# Substitutions in a nanobody against an SCP2 domain

A glutamine projects from a helix of the SCP2 domain-containing protein from Saprospirales, and three residues of the starting nanobody form hydrogen bonds with it. Beside it lies a hydrophobic patch of methionine, valine and leucine. All structures and binding outcomes described here come from computation rather than measurement.

Target sequence: MTTKEVLMNLPKKVSPDAIEGVNTLFHFNLDGDDGENVTVGIKDGVAYSQEGLEGEPTCVVRAKSDNLMKILKGDMNPMMAVLTGKLKISNQGEMLKYAKLFGLM

Starting nanobody: ELQLVESGGGLVQAGGSLTVSCAASGRIFSNDLLGWSRQAPGKERELVAVILNEGNTNYADTVKGRFTISRDNAKNTLYLQMNSLKPEDTAMYYCAAKLDSDPDKTYWGQGTQVTVSG

Computed backbone of the complex, before any changes:
């Protein structure tokens, strides 16, 4: 399963009770400018994923696919990844606030 | 430009405790990520602990349960309390900061030496 496929399936794994009232929008860029993009959002408590870039993000995440896969599997802590530059985040508070919701921690 | 200065290193006997500190030259905000790394001679630098806030910390397995990271934003200071020290904890300890305003740069200090004997 590729990192893109994992991101596309994230909405199926979140608990509806945990995201009640939540509105957030993440853009994920995998492998740089020539890589792939995935939008993962929660709108009025409903999670969704979309290939490409959609809407105005509250947080932009940039990573190599392999590094993000380690984070999604729980093999690498996202704060450790941010500090070492393996994960580049436009809004660190937003990412860490929702990391558990998306199964990243 | 942010500068980080570590202090509090020294010689301590195995089983002892030591707290190292890191003073920042500028304002550290609640969304800024702080951490400690260490490097022993001939080894790669190892990330030891990170903190965003009191409820959001993470530790390397090698120090979990023995080390505690904390921050005082009013003083622009980061701390590492090290308990139950072992000879393998001997290293140069480096403070790190990743500012939310600049996601492409990590700031590092010059380090403070911790030596555990016995």
């Amino acid at each position: 399963m590729t990192t893109k496929e994992v991101l596309m399936n994230l909405p199926k794994k979140v608990s509806p009770d945990a995201i009640e009232g939540v509105n957030t929008l993440f853009h994920f860029n995998l492998d740089g400018d020539d890589g792939e993009n995935v939008t993962v959002g929660i709108k009025d408590g409903v999670a969704y994923s979309q290939e490409g870039l959609e809407g105005e993000p509250t947080c932009v995440v940039r990573a190599k696919s392999d590094n993000l896969m380690k984070i999604l599997k729980g093999d690498m802590n996202p704060m450790m990844a941010v500090l070492t530059g393996k994960l580049k985040i436009s809004n660190q508070g937003e990412m860490l606030k929702y990391a558990k919701l998306f199964g990243l921690m | 430009e942010l500068q980080l200065v570590e202090s509090g290193g020294g010689l301590v006997q195995a089983g002892g405790s030591l707290t190292v500190s890191c003073a920042a030259s500028g304002r550290i905000f609640s969304n800024d990520l702080l951490g400690w790394s260490r490097q022993a001679p001939g080894k790669e630098r190892e990330l030891v602990a990170v903190i965003l806030n009191e409820g959001n910390t993470n530790y390397a397995d090698t120090v979990k349960g023995r080390f505690t990271i904390s921050r005082d934003n009013a003083k622009n200071t980061l701390y590492l309390q090290m308990n139950s020290l072992k000879p393998e904890d001997t290293a140069m300890y480096y403070c790190a900061a990743k500012l939310d305003s600049d996601p492409d740069k990590t700031y590092w200090g010059q380090g403070t030496q911790v030596t555990v004997s016995g």

Numbering is sequential along each chain and follows no antibody scheme. Initially, binder L33, L47 and V50 cover the patch formed by target M79, M80, V82 and L83, while binder N31, K98 and D100 engage the target's glutamine, Q92. Each step is compared with the parent sequence, the best design so far, and its substitutions are carried forward only if it improves on that parent.

## Step 1: D32E+L33R

The predicted affinity of the D32E+L33R variant comes out far behind that of the parent sequence. In CDR1, D32 only grazes target Q92, whereas L33 rests on target M79, V82 and L83. The variant cannot be placed reliably, plausibly because arginine brings a charge into this hydrophobic patch, although D32E may contribute.

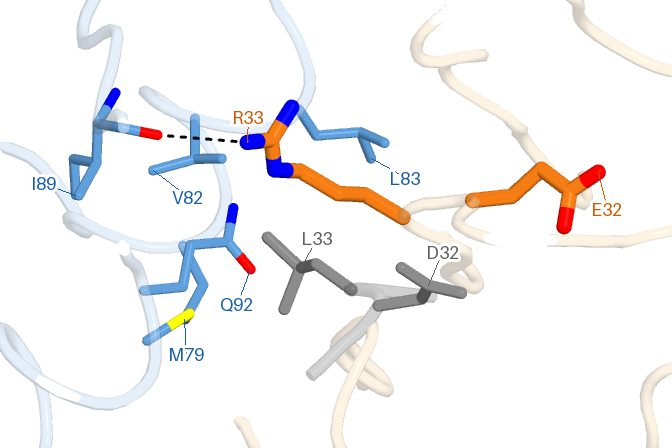
D32E+L33R near target M79, V82, L83 and Q92, with old side chains in gray, new ones in orange and target residues in blue. Here and below, any dashes link polar atoms that lie close in one sampled model; the description keeps to bonds found in a majority of the models.

## Step 2: N58D+A97L

In the N58D+A97L variant, modelled recognition of the target is essentially unchanged. CDR2 residue 58 gives up target M80 but gains a hydrogen bond to target N77, while CDR3 residue 97 remains peripheral. Elsewhere, binder D104 gains a salt bridge to target R62 and binder V50 loses target L83. These changes may cancel, and the parent sequence stays.

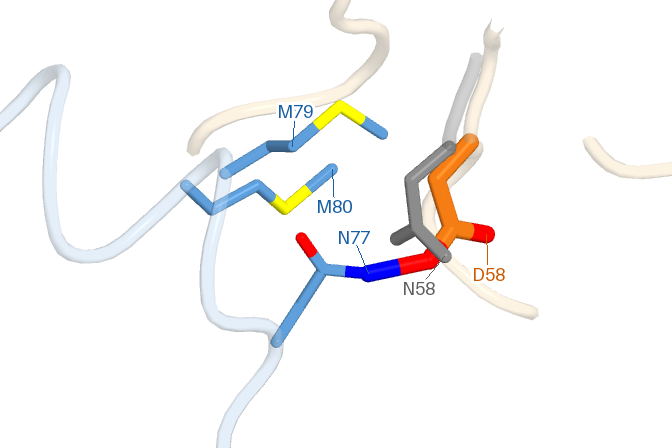
N58D beside target N77, M79 and M80.

## Step 3: A97V+D100S

Once A97V+D100S is made, the interaction is predicted to weaken. Binder residue 97 still hardly reaches target L83. In CDR3, S100 stays against target Q92 but lacks the aspartate's hydrogen bond to its backbone, and binder K98 loses its own bond to that glutamine. Serine may be too short to sustain this network.

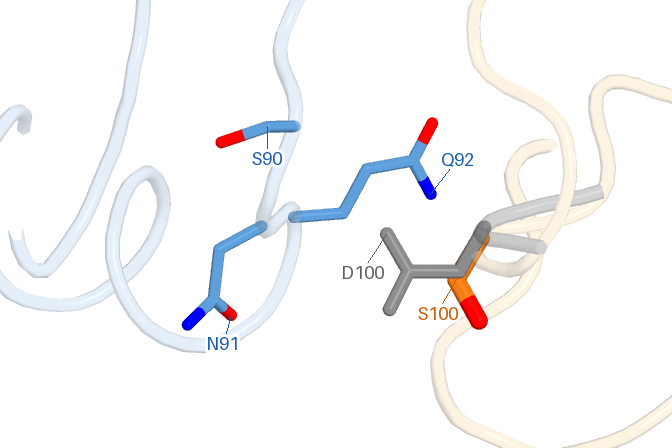
D100S beside target S90, N91 and Q92.

## Step 4: L52I+S101Y

Set against the parent sequence, L52I+S101Y comes out ahead in computed affinity. In CDR2, I52 keeps the leucine's contact with target L96 and adds target M79, suggesting that its branching fits better between them. Y101 in CDR3, like the serine, finds no stable partner, while binder D104 gains a salt bridge to target R62. Both substitutions are carried forward.

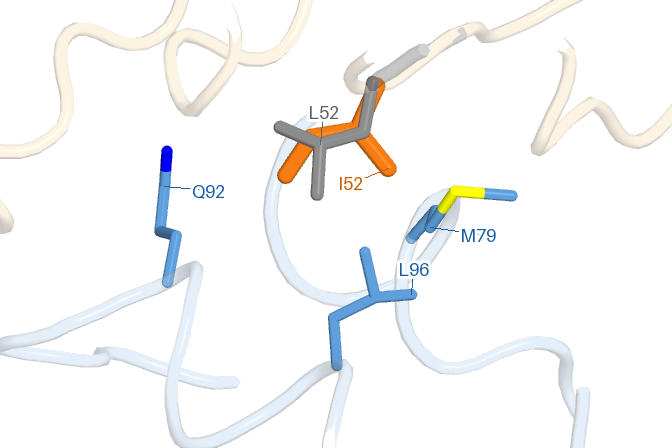
L52I among target M79, Q92 and L96.

## Step 5: G35W+N56I

With G35W+N56I, predicted recognition is far poorer. In the parent sequence, G35 of CDR1 lies at the fringe of target L83, and N56 of CDR2 leans on target L96. No dependable model of the new complex emerges, so crowding by tryptophan where there was no side chain is only a possible explanation.

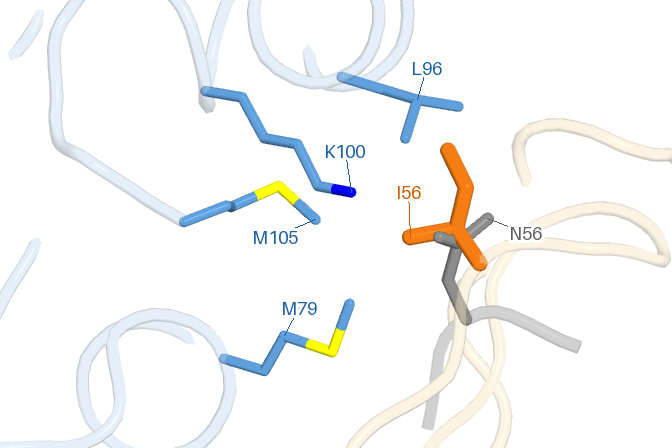
N56I with target M79, L96, K100 and M105.

## Step 6: D100S+P103A

Making D100S+P103A severely undermines the modelled interaction. Binder S100 again lacks the hydrogen bond to the backbone of target Q92, while A103, like the proline, merely brushes target K88, I89 and S90. Binder N58 gains a hydrogen bond to target N77, but the salt bridge to target R62 and the contact of binder V50 with target L83 disappear. Removing proline may loosen CDR3, compounding the loss at position 100.

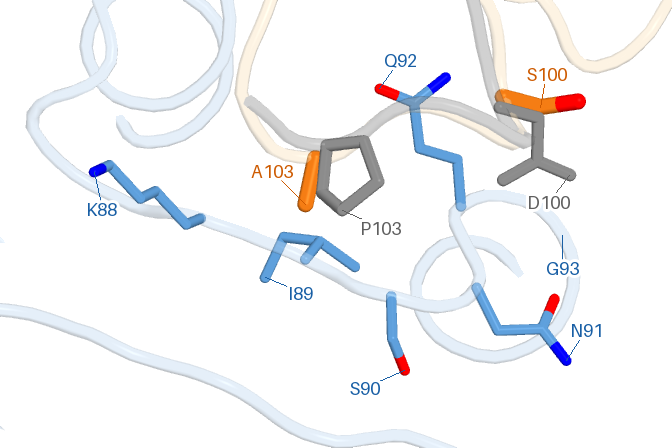
D100S+P103A along target residues K88 to G93.

## Step 7: V50I+N53L

The expected affinity of V50I+N53L falls far below that of the parent sequence. In CDR2, V50 touches target M79, M80 and L83, but I50 retains only M79. Binder residue 53 stays marginal, and binder I52 picks up target Q92. The patch may leave no room for isoleucine's extra carbon, though the two substitutions are not tested separately.

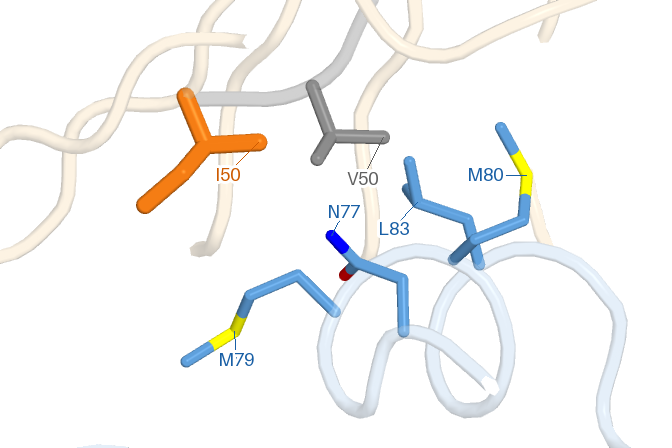
V50I facing target N77, M79, M80 and L83.

## Step 8: I52L+N58F

The I52L+N58F variant is predicted to recognize the target less well. Restoring leucine at binder position 52 removes the contact with target M79, mirroring step 4. Binder F58 leaves target N77 for target M105, and this new hydrophobic contact apparently does not repay the losses.

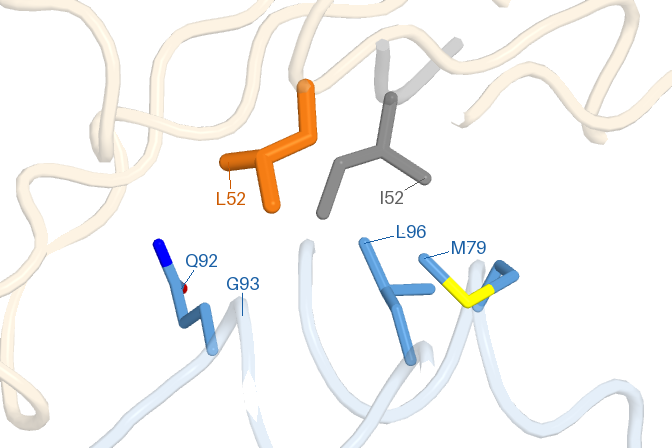
I52L near target M79, Q92, G93 and L96.

## Step 9: N58S+D100S

After N58S+D100S, the computed interaction is weaker. Both serines withdraw from the surface, binder S58 scarcely reaching target N77 and binder S100 losing its hydrogen bond and close packing with target Q92. D100S has now accompanied a decline with three different partners, which implicates it without isolating it.

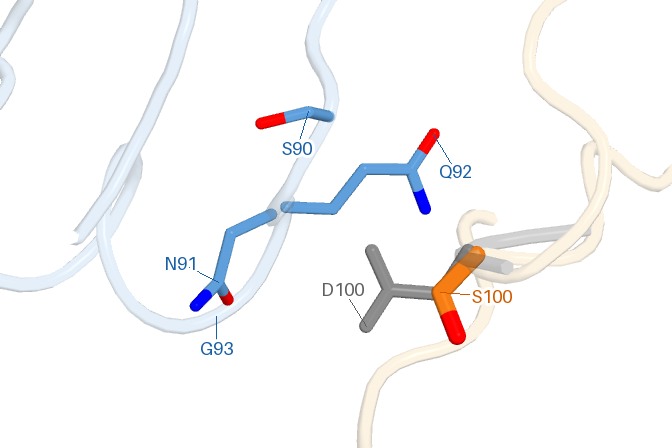
D100S with target S90, N91, Q92 and G93.

## Step 10: T57F+D104E

In predicted affinity, T57F+D104E comes out about even with the parent sequence, which is retained. Binder residue 57 only skirts target M79 in either form. In CDR3, E104 keeps the salt bridge to target K88 and lies against that lysine, but loses target R62. One bridge with added packing may serve as well as two.

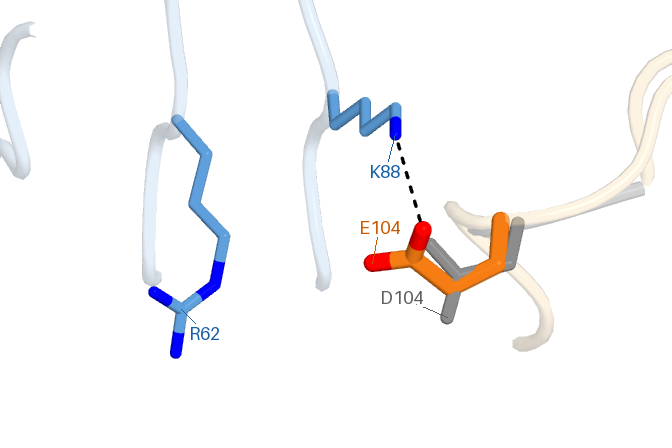
D104E opposite target R62 and K88.

## Step 11: D32E+N58R

In the D32E+N58R variant, modelled recognition is much poorer. Binder residue 32 stays peripheral, while R58 abandons target N77 for target L96 and M105, and the nanobody shifts. Despite new contacts with target M79 and Q92, binder L47 and V50 both lose target L83, and V50 also loses target M80. Disruption of this hydrophobic core probably outweighs the gains.

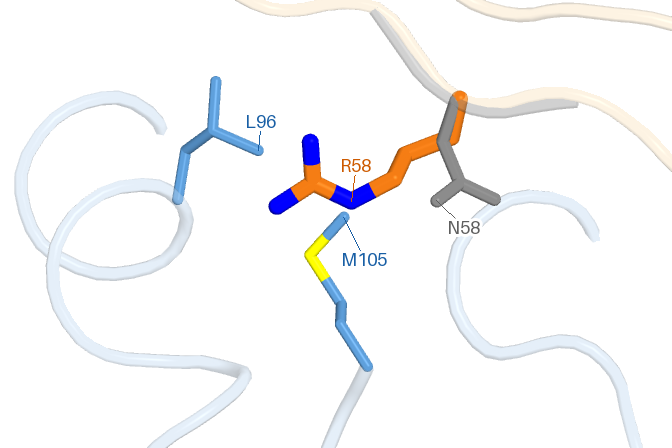
N58R near target L96 and M105, with the old binder superimposed on the new pose.

## Step 12: N56L+N58S

Once N56L+N58S is made, the predicted interaction is strengthened. Binder residue 56 exchanges target L96 for target M79 and M105, whose flexible, nonpolar side chains suit leucine. Binder S58 now forms a hydrogen bond to target N77 that was absent in step 9, so its role seems to depend on context. Binder Y101 also reaches target N91, although binder V50 loses target L83. Both substitutions enter the parent sequence.

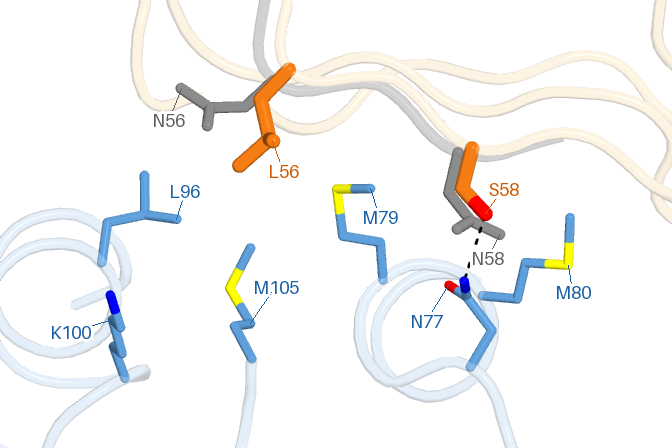
N56L+N58S with target N77, M79, L96 and M105.

## Step 13: I52R+D104S

The computed affinity of I52R+D104S trails the parent sequence by a wide margin. Binder I52 had contacted target M79 and L96, and D104 had paired with target R62 and K88. The variant has no trustworthy placement. A charge at a hydrophobic contact, the removal of the acidic group, or both could be responsible.

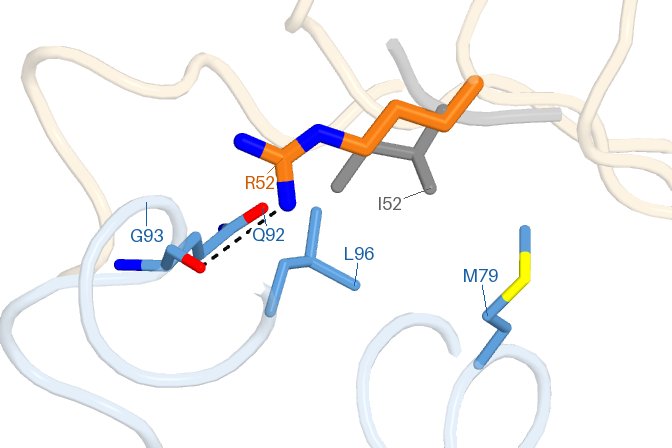
I52R with target M79, Q92, G93 and L96.

## Step 14: D32Y+I52E

Recognition by the D32Y+I52E variant is expected to be far poorer. Binder Y32 makes no lasting contact, and E52 lies against target G93 and L96, away from M79. The nanobody shifts, gaining some contacts but breaking the bond from binder N31 to target Q92 and separating binder V50 from target M80. Together with step 13, this suggests that position 52 tolerates neither charge.

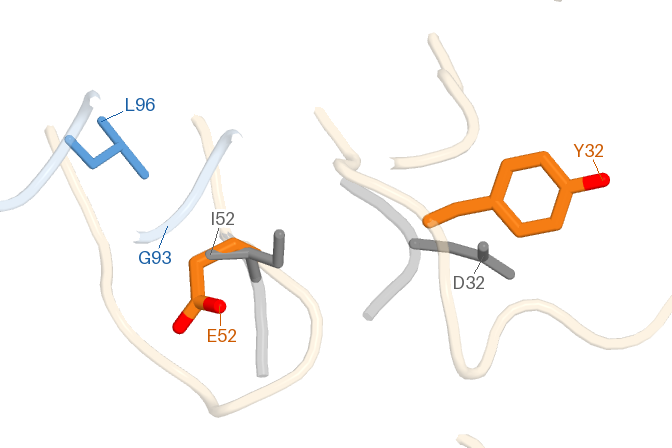
D32Y+I52E near target G93 and L96, with the old binder superimposed on the new pose.

## Step 15: S58R+T106Y

Introducing S58R+T106Y weakens the modelled interaction. Binder R58 lies against target N77 and M80 but lacks the serine's hydrogen bond. In CDR3, residue 106 moves its hydrogen bond from the backbone of target L83 to that of V82, and binder K98 loses its packing against that valine. Other contacts are gained, including binder V50 with target L83, so the contacts do not clearly explain the decline.

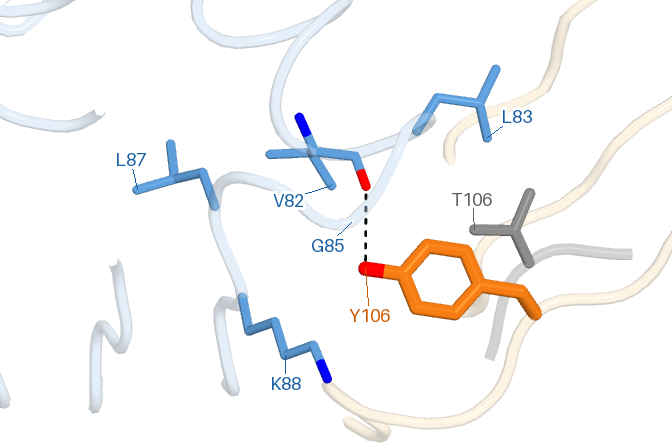
T106Y beside target V82, L83 and G85.

## Step 16: N53G+D100N

The predicted affinity of N53G+D100N comes out ahead of the parent sequence. Binder residue 53 remains at the margin of target L96. Binder N100 keeps the aspartate's contacts, adds a hydrogen bond to the backbone of target G93, and pairs its own backbone with that of target Q92. An amide both donates and accepts hydrogen bonds, which may suit this exposed main chain, though G53 could also help. Both substitutions are kept.

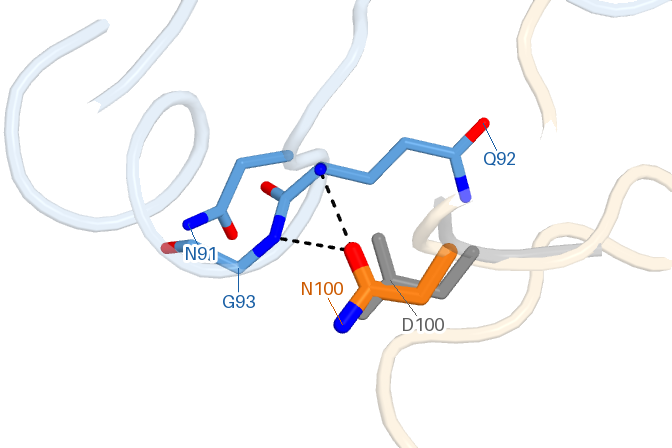
D100N beside target N91, Q92 and G93.

## The resulting design: L52I+N53G+N56L+N58S+D100N+S101Y

The best design combines steps 4, 12 and 16. Its interface is modelled with confidence, and its predicted binding is far better than that of the starting nanobody.

Final sequence: ELQLVESGGGLVQAGGSLTVSCAASGRIFSNDLLGWSRQAPGKERELVAVIIGEGLTSYADTVKGRFTISRDNAKNTLYLQMNSLKPEDTAMYYCAAKLNYDPDKTYWGQGTQVTVSG

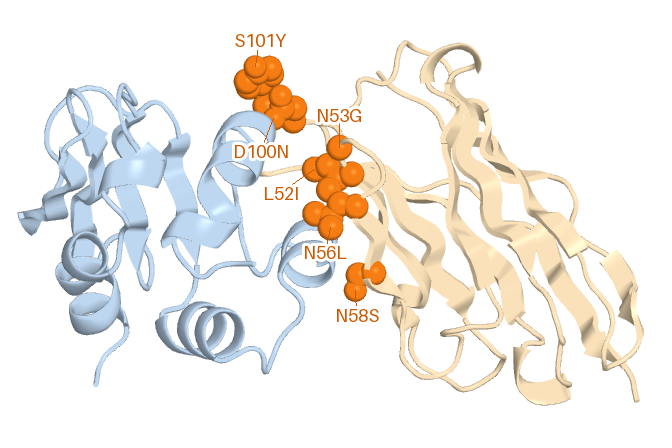
The whole final complex, with the target in pale blue, the binder in pale orange and side chains that differ from the start as orange spheres.

## What the target wants from a binder

The predictions favor aliphatic side chains over the target's helical patch. Binder L33, L47, V50 and A96 cover target M79, M80, V82 and L83, while I52 and L56 extend that cover to target L96 and M105.

Around this core they favor well-placed polar groups. Binder N100 and the backbones of N31 and K98 hold target Q92, binder S58 bonds to target N77, and binder T106 bonds to the backbone of target L83. Either acidic residue at binder position 104 can pair with target K88.

The predictions disfavor charge at binder position 52, arginine at 33 or 58, added bulk at 35 or 50, and serine at 100. Because every substitution is made as one of a pair, these preferences remain inferences, best supported where a pattern recurs, as at positions 52 and 100.